# Reshaping an antibody against a Kingella helix-turn-helix protein

The surface this antibody covers is made mostly of helices and their adjoining loops, where leucine, methionine and proline side chains lie among positively charged lysines and arginines. It belongs to a DNA-binding helix-turn-helix protein from Kingella.

Target sequence: MTTPTPPTPKQPRATKNKTTLSAQQRSAFRNQILRELWQGKLTQGQALKRLRIEMLGLKQAQFAKLVGISLPSLSNVENDRVVSVELINKAFKPFGVALSLVPMRFDEMEAMF

Starting antibody Fv: VH: QVQLQESGPGLVKPSETLSLTCTVSGFSLIIDFWHWVRQAPGKGLEWLGVILNKEITFYNTPFTSRLTISVDTSKNQFSLKLSSVTAADTAVYYCAREARMVMDHWGQGTLVTVSS VL: EIVLTQSPDFQSVTPKEKVTITCRASQSDDDDFHWYQQKPDQSPKLLIKHISTLQSGIPSRFSGSGSGTDFTLTINSLEAEDAATYYCQQIDVSSVTFGQGTKLEIK

Folding the sequences together gives this model.
């Protein structure tokens, strides 16, 4: 009677090779994160962190420099602390999204489009 | 398959504006970093600048007063304008894509000569 | 402002020999450091990314190493097709720097 020993969990290493991803794959990933955000499966901070790391591959300091905000401000956004709409819009600018007011009634929203 | 193709006039007169366009196929211009790099004959590579998401730009310091990079998403193109050119601006100009801090796709390059 | 200094500027080498090209950065390390190969009348081609990761399709005779401010490209058994100019690069979100290049000729 053999009792298999469970394998030691592998610690994944982040790959920095993004050159094999097509435009469709990168757009699909961005859209997946945004859908999860809109579905309430991710917070704004969680969505931003995933887009920064998984899409751009940037450390917080690099991303803060890219979007022109301080590192503490970026940390506040990614940890879902209270920040201004301006700061959120700066942080999401590389991904082509911003905060906006939308109708609360879906039929009114559909009629506008 | 990602392809980048530079186009524009091969000859520009001194003091005028050098204008080039990079046409991109296989990628949307919004997501990645889009660079211009040049190489004077017999010389090394010189980075000019980058644009992300149509609006976020960074220019190499010697060019900040003369260089503009812009995007036309309807044509999937990004462009270089370098004003007040001199003979020192004669070079092969390359466009390139950067993803995750790696410039992994380059155009074939286009020679621009600045001469009277 | 980071400056990358390559050594040597030029090297003429016999096929099958080992070639080492060095690149020194003026400032502290970052793993956003890459090597490019440029053959005559061609655009640059990514060779090694993130110091030591070989780009897909690049022969295994190429390798990269380094840390801090000192980086090395090695070609273990030089082939005639490796005649080219090699550039190191350090890249940041707001700036890109290339070394001056190392021209490699094959005897």
């Amino acid at each position: 009677m053999t009792t298999p020993t469970p394998p030691t969990p592998k610690q994944p290493r982040a790959t920095k090779n993004k050159t094999t991803l097509s435009a469709q794959q990168r757009s699909a990933f961005r859209n997946q994160i945004l859908r999860e955000l809109w579905q309430g499966k991710l917070t704004q901070g969680q969505a931003l962190k995933r887009l920064r790391i998984e899409m751009l591959g940037l450390k917080q300091a690099q991303f803060a420099k890219l979007v022109g905000i301080s590192l503490p401000s970026l940390s506040n956004v990614e940890n879902d602390r209270v920040v201004s709409v301006e700061l959120i819009n700066k942080a999401f600018k590389p991904f082509g999204v911003a905060l906006s007011l939308v109708p609360m009634r879906f039929d009114e929203m559909e009629a506008m489009f | 398959q990602v392809q980048l193709q530079e186009s524009g006039p091969g000859l520009v007169k001194p003091s005028e504006t050098l204008s080039l366009t990079c046409t991109v196929s296989g990628f949307s211009l919004i997501i990645d970093f889009w660079h211009w790099v040049r190489q004077a004959p017999g010389k090394g590579l010189e980075w000019l600048g980058v644009i992300l998401n149509k609006e976020i730009t960074f220019y190499n310091t010697p060019f900040t007063s003369r260089l503009t990079i812009s995007v036309d998403t309807s044509k999937n193109q990004f462009s270089l304008k370098l004003s007040s050119v001199t003979a020192a601006d004669t070079a092969v100009y390359y466009c390139a894509r950067e993803a995750r801090m790696v410039m992994d796709h380059w155009g074939q390059g286009t020679l621009v000569t600045v001469s009277s | 402002e980071i400056v990358l200094t390559q050594s040597p500027d030029f090297q003429s080498v016999t096929p099958k020999e080992k070639v080492t090209i060095t690149c020194r950065a003026s400032q502290s390390d970052d793993d956003d450091f890459h090597w490019y190969q440029q053959k005559p009348d061609q655009s640059p081609k990514l060779l090694i990314k993130h110091i030591s990761t070989l780009q897909s399709g690049i022969p295994s005779r190429f390798s990269g190493s380094g840390s801090g401010t000192d980086f090395t490209l090695t070609i273990n058994s030089l082939e005639a097709e490796d005649a080219a100019t090699y550039y190191c690069q350090q890249i940041d979100v707001s700036s890109v720097t290339f070394g001056q290049g190392t021209k490699l000729e094959i005897k």

Binder residues are marked VH or VL, for the heavy and light variable domains, and unmarked residues belong to the target. Numbering is sequential along each chain. All structures and binding outcomes here are computed by a model, and none is measured in the lab. Each design is compared with the baseline, the best sequence so far.

## 1. VH Met101 to Ile

Q: What happens when VH Met101, in CDR-H3, becomes Ile?

A: Predicted affinity stays about the same, and the starting sequence remains the baseline. Both side chains rest against the target's Leu58, which suggests that this contact accepts either a flexible or a branched hydrophobic partner.

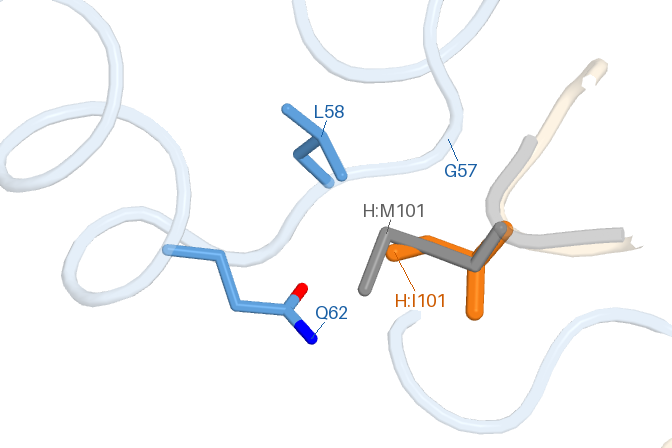
VH Met101 to Ile, with the old side chain in gray, the new one in orange, and target Gly57, Leu58 and Gln62 in blue. Dashes in these pictures mark polar contacts in a single prediction; a bond that most other predictions lack is treated as absent in the text.

## 2. VH Glu55 to Phe

Q: How does VH Glu55 to Phe fare in CDR-H2?

A: It comes out level in the prediction and is not kept. The glutamate lies against Lys93 and forms a salt bridge with it, whereas phenylalanine only grazes that lysine. Elsewhere, a like-charge approach between VH Arg100 and target Lys18 disappears. The salt bridge may be worth little, or the changes may offset each other.

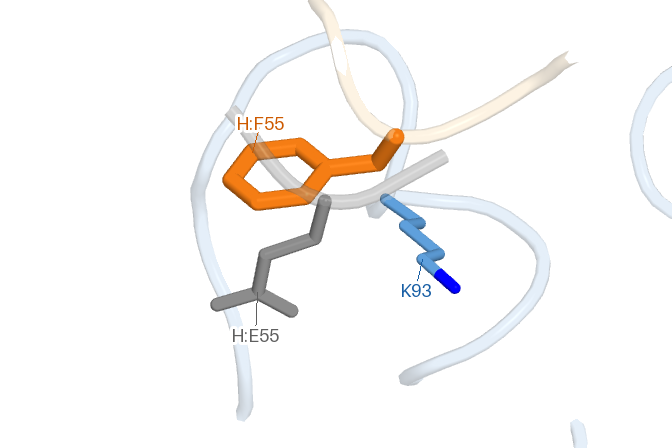
VH Glu55 to Phe beside target Lys93.

## 3. VH Ile31 to Trp and VH Asn53 to Gln

Q: What comes of pairing VH Ile31 to Trp in CDR-H1 with VH Asn53 to Gln in CDR-H2?

A: The pair is expected to enhance affinity, and both mutations enter the baseline. Tryptophan keeps the isoleucine's contacts with Arg26, Ser27 and Met55 and extends to Arg30 and Phe95. It also hydrogen bonds to Ser27 and, through its backbone, to Arg26.

VH Gln53 loses the asparagine's hydrogen bond to the Lys93 backbone and only brushes Pro94, while VH Arg100 no longer sits near Lys18. The large ring covering more surface is a plausible source of the gain, but neither mutation is tested alone.

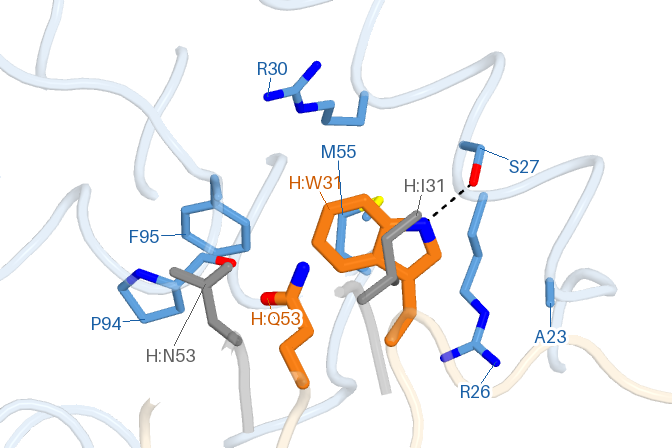
VH Ile31 to Trp and VH Asn53 to Gln, with target residues including Arg26, Ser27, Arg30, Met55, Pro94 and Phe95.

## 4. VL Asp30 to Leu

Q: What does VL Asp30 to Leu do in CDR-L1?

A: This design is less likely to bind, by the model, so the aspartate stays. In the baseline it forms a salt bridge with Lys59, while leucine finds no lasting partner. VH Gln53 gains a hydrogen bond to the Pro94 backbone, but that apparently does not make up for removing negative charge near the lysine.

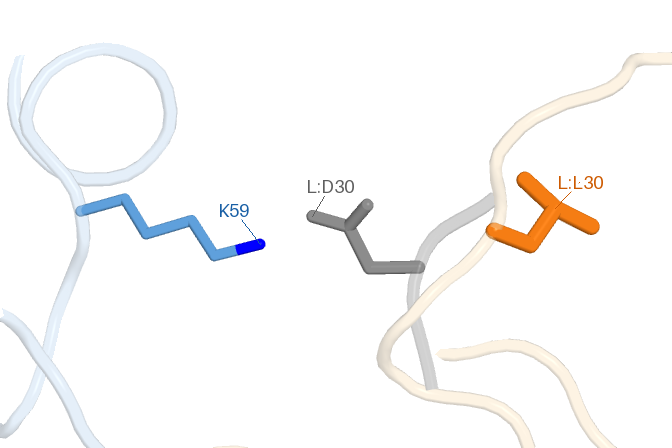
VL Asp30 to Leu, shown with target Lys59.

## 5. VH Ile56 to Tyr

Q: What if VH Ile56, in CDR-H2, becomes Tyr?

A: The design comes out far ahead in the prediction and becomes the baseline. Isoleucine touches Leu66 and Pro94, and tyrosine keeps both while reaching Val67. Nearby, VH Gln53 settles against Pro94 and hydrogen bonds to its backbone, although VL Val93 loses touch with Leu58. The broad aromatic ring probably fits this hydrophobic patch better, and may help seat the rest of the loop.

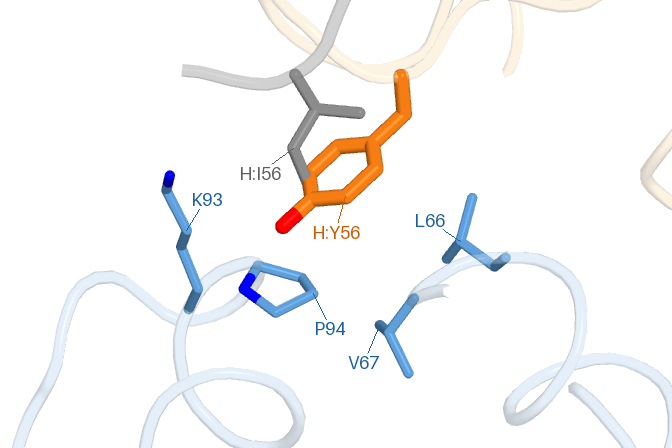
VH Ile56 to Tyr, with target Leu66, Val67, Lys93 and Pro94.

## 6. VH Tyr56 to Asp

Q: How does the same position respond to VH Tyr56 to Asp?

A: The mutation is expected to reduce affinity sharply, and tyrosine is retained. Where the baseline has a ring lying across Leu66, Val67 and Pro94, the model can no longer place the antibody reliably, so there are no new contacts to read. A short, charged side chain is presumably costly to bury against such a nonpolar surface.

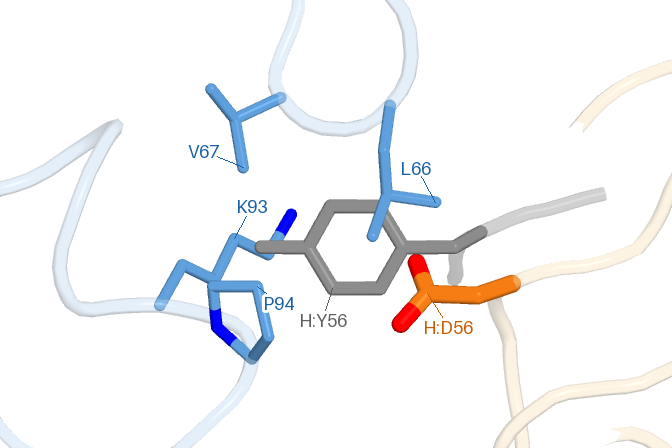
VH Tyr56 to Asp, with target Leu66, Val67, Lys93 and Pro94.

## 7. VH Ser28 to Phe and VH Tyr56 to Met

Q: What about VH Ser28 to Phe in CDR-H1 together with VH Tyr56 to Met?

A: The pair falls far behind in the prediction, and neither is kept. The contacts do not explain this. Methionine touches Leu66, Val67 and Pro94 just as tyrosine does, phenylalanine sits more firmly on Ala23 than serine does, and VL adds packing against Leu58 and Lys65. A flexible chain may be a poor substitute for a flat ring, but VH Phe28 could also be responsible.

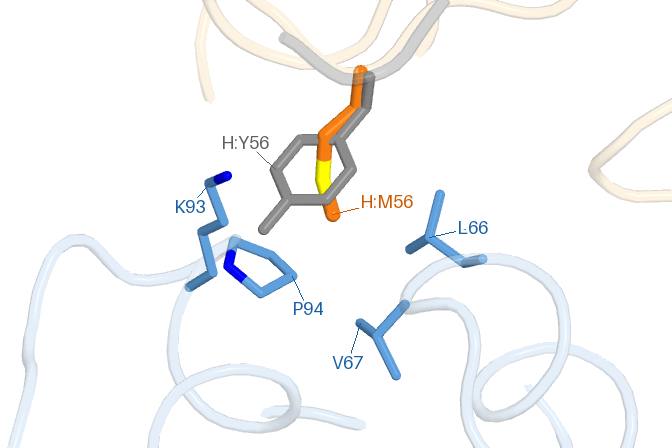
VH Tyr56 to Met, with target Leu66, Val67, Lys93 and Pro94.

## 8. VH Glu55 to Asp and VL Val93 to Ile

Q: What follows from VH Glu55 to Asp combined with VL Val93 to Ile in CDR-L3?

A: Expected affinity hardly moves, and the baseline stands. The shorter acid still touches Lys93 but loses the salt bridge. Isoleucine adds Leu58 to the valine's contacts with Gln62, Lys65 and Leu66. Meanwhile, VH gains packing at Ser27 and loses some at Leu56, Pro94 and Phe95, so gains and losses may cancel.

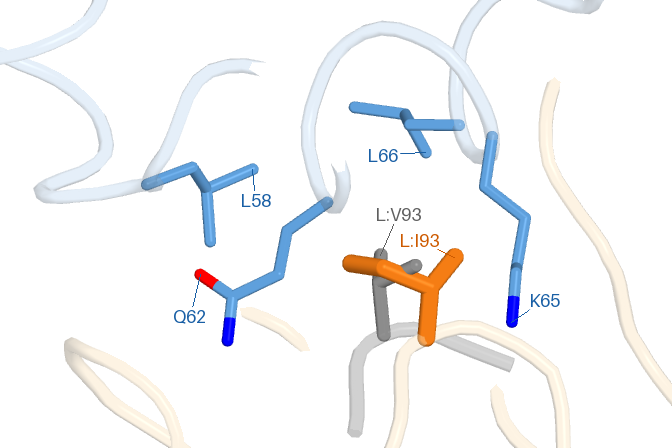
VL Val93 to Ile among target Leu58, Gln62, Lys65 and Leu66.

## 9. VL Val93 to Ile

Q: What does VL Val93 to Ile do on its own?

A: By the model, it is about as likely to bind as the baseline, so valine stays. Isoleucine again reaches Leu58, this time giving up Gln62. CDR-H3 picks up contacts with Thr19, while other binder residues let go of Leu56, Lys65 and Val67. The extra carbon seems to redistribute contacts without a net benefit.

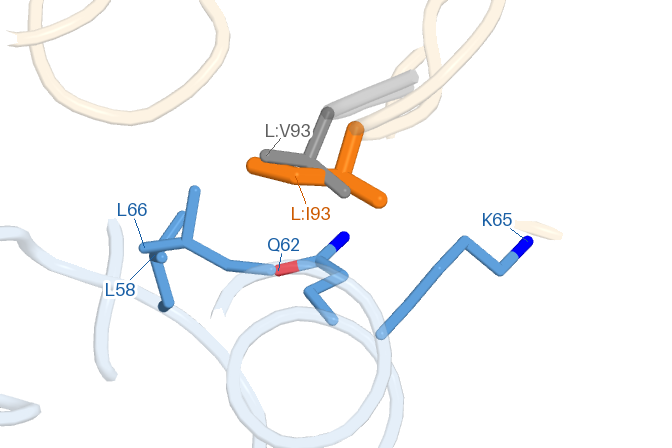
VL Val93 to Ile as a single mutation, with target Leu58, Gln62, Lys65 and Leu66.

## 10. VL Asp31 to Thr

Q: How does VL Asp31 to Thr, in CDR-L1, compare?

A: It is expected to reduce affinity and is dropped. The aspartate forms a salt bridge with Lys59, but neutral threonine makes no stable contact, and neighboring VL Asp32 loses its hydrogen bond to Gln62. As in design 4, the loop appears to benefit from negative charge facing the lysine.

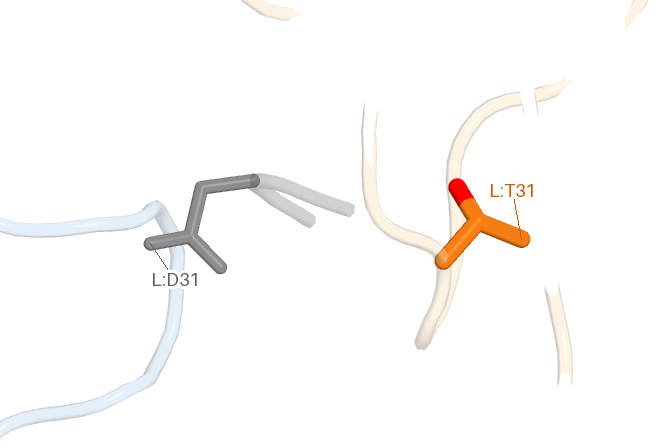
VL Asp31 to Thr, with the old binder overlaid on the new pose and no target residue near enough to draw.

## 11. VL Asp30 to Thr and VL Asp32 to Gly

Q: What is the effect of VL Asp30 to Thr alongside VL Asp32 to Gly?

A: The model finds this design far less likely to bind, and the baseline is unchanged. Both aspartates pair with Lys59, and VL Asp32 also hydrogen bonds to Gln62. Neither replacement holds on to the target. Lost charge is a likely cause, and glycine may also loosen the loop, but the share of each mutation is unknown.

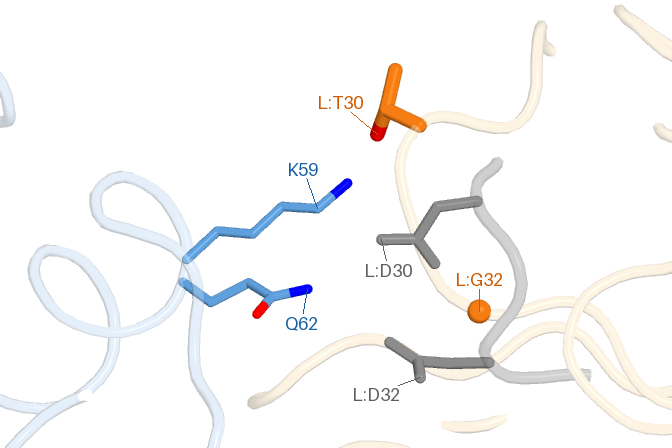
VL Asp30 to Thr and VL Asp32 to Gly, with target Lys59 and Gln62.

## 12. VH Leu52 to Phe and VH Glu98 to Asn

Q: Where do VH Leu52 to Phe in CDR-H2 and VH Glu98 to Asn in CDR-H3 lead?

A: They come out ahead in the prediction, and both join the baseline. The contacts offer little explanation. Phenylalanine meets Leu56 and Leu66 as leucine does, and neither residue at VH position 98 engages the target steadily. VL Val93 regains Leu58, while VH Trp31 loses Arg30. The ring may fill its space more fully, or removing the acid may alter CDR-H3, but this design cannot separate the two.

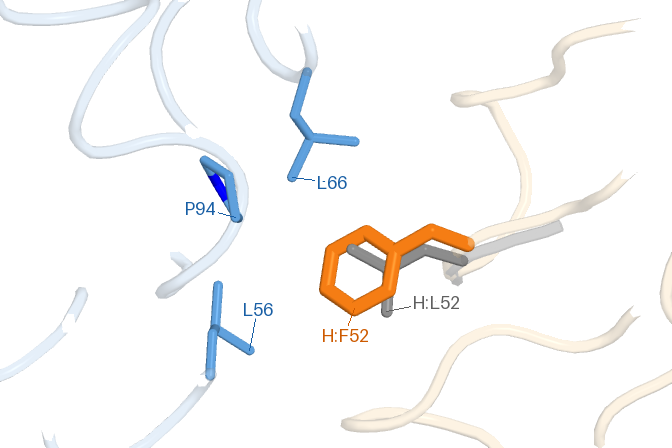
VH Leu52 to Phe, with target Leu56, Leu66 and Pro94.

## 13. VH Gln53 to Tyr and VL Asp92 to Leu

Q: How does the antibody respond to VH Gln53 to Tyr plus VL Asp92 to Leu in CDR-L3?

A: The combination comes out behind in the prediction and is set aside. Tyrosine stays against Pro94 but lacks the glutamine's hydrogen bond to its backbone. Leucine gives up the aspartate's packing and salt bridge with Lys65.

VH gains contacts at Thr19, Thr20 and Ala23, yet VH Trp31 loses Ala23 and Ser27, and VL Asp32 loses its bridge to Lys59. The missing polar interactions may outweigh the additions, though either mutation could be the cause.

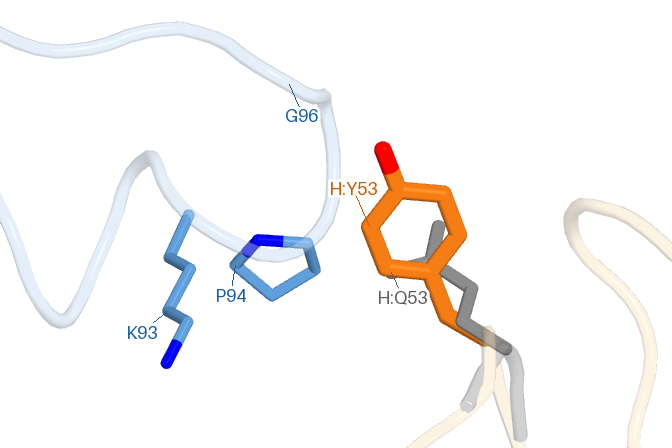
VH Gln53 to Tyr, with target Lys93, Pro94 and Gly96.

## 14. VH Trp31 to Tyr and VL Val93 to Leu

Q: What changes with VH Trp31 to Tyr and VL Val93 to Leu?

A: The prediction is essentially a tie, so neither is adopted. Tyrosine keeps the tryptophan's backbone hydrogen bond to Arg26 and its contact with Met55. It trades Ala23, Ser27 and Phe95 for Leu56 and a hydrogen bond to Arg30. Leucine loses the valine's contact with Lys65, which forms new interactions with VH Phe58 and VL Ser94, and Pro94 passes from VH Tyr56 to VH Phe52. In this pairing, at least, another aromatic residue seems workable at VH position 31.

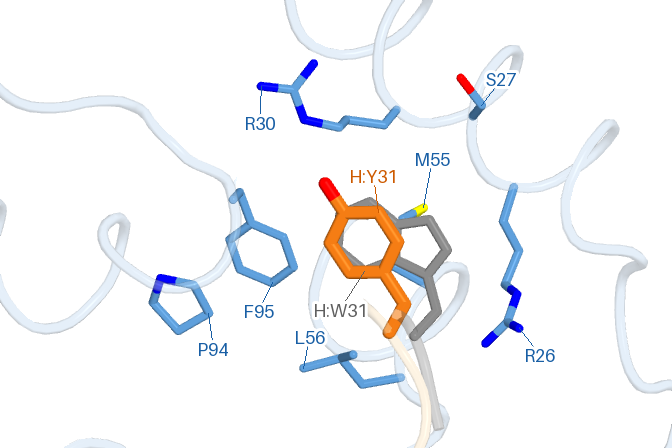
VH Trp31 to Tyr, with target residues including Arg26, Ser27, Arg30, Met55, Leu56 and Phe95.

## 15. VH Ser28 to Arg and VL Asp30 to Glu

Q: How do VH Ser28 to Arg and VL Asp30 to Glu fare together?

A: They are expected to leave affinity about where it is, and the baseline holds. Arginine, like serine, only skims Ala23, and it brushes Gln24 as well. Glutamate does not keep the aspartate's hold on Lys59, and VL Asp32 loses its salt bridge too. Unlike leucine or threonine, however, glutamate preserves the charge. Overall loop charge may therefore matter more than any particular bridge, although the arginine could be masking a loss.

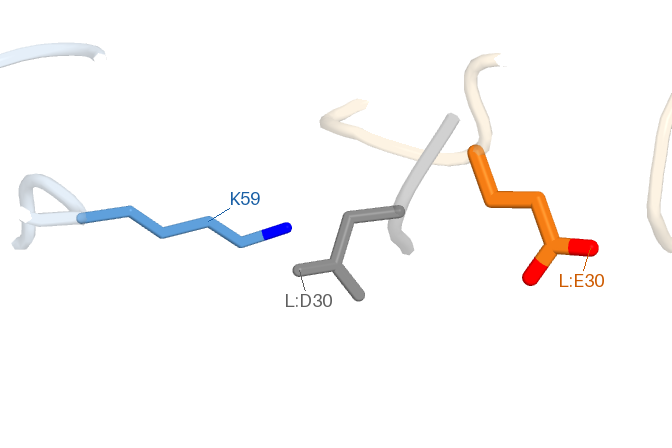
VL Asp30 to Glu, shown with target Lys59.

## The best design

Design 12 is the best of the series and comes out far ahead of the start in the prediction, with a confidently modelled interface. All its mutations are in VH: Ile31 to Trp, Leu52 to Phe, Asn53 to Gln, Ile56 to Tyr and Glu98 to Asn.

Final sequence: VH: QVQLQESGPGLVKPSETLSLTCTVSGFSLIWDFWHWVRQAPGKGLEWLGVIFQKEYTFYNTPFTSRLTISVDTSKNQFSLKLSSVTAADTAVYYCARNARMVMDHWGQGTLVTVSS VL: EIVLTQSPDFQSVTPKEKVTITCRASQSDDDDFHWYQQKPDQSPKLLIKHISTLQSGIPSRFSGSGSGTDFTLTINSLEAEDAATYYCQQIDVSSVTFGQGTKLEIK

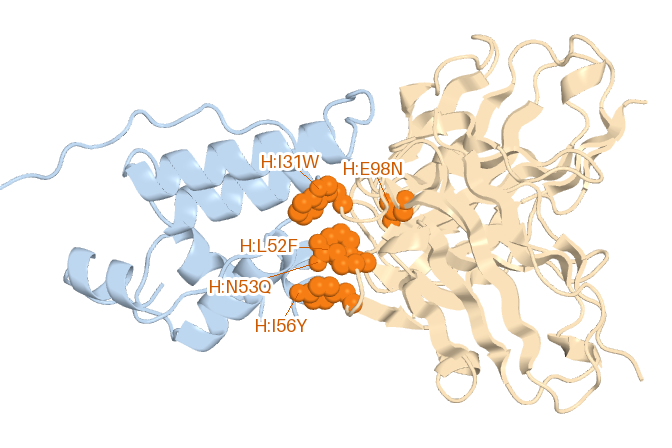
The whole final complex, with the target in pale blue, the binder in pale orange, and side chains that differ from the start as orange spheres.

## What this target wants from a binder

The predictions favor aromatic side chains over the target's hydrophobic surface. The clearest case is VH Tyr56 against Leu66 and Pro94, the only gain traced to a single mutation. A large ring at VH position 31 near Arg26 and Met55, VH Phe52 on Leu56 and Leu66, and VH Gln53 at the Pro94 backbone also belong to the favored interface, though their support comes from paired mutations.

On the VL side, the predictions favor acids at positions 30 to 32, facing Lys59, and less certainly VL Asp92, facing Lys65. They leave more freedom at VH position 101 and VL position 93, where similar hydrophobic residues perform alike, and at VH position 55, whose salt bridge appears dispensable. By the model, the main changes to avoid are stripping negative charge from CDR-L1 and giving up the ring at VH position 56, particularly for a short, charged side chain.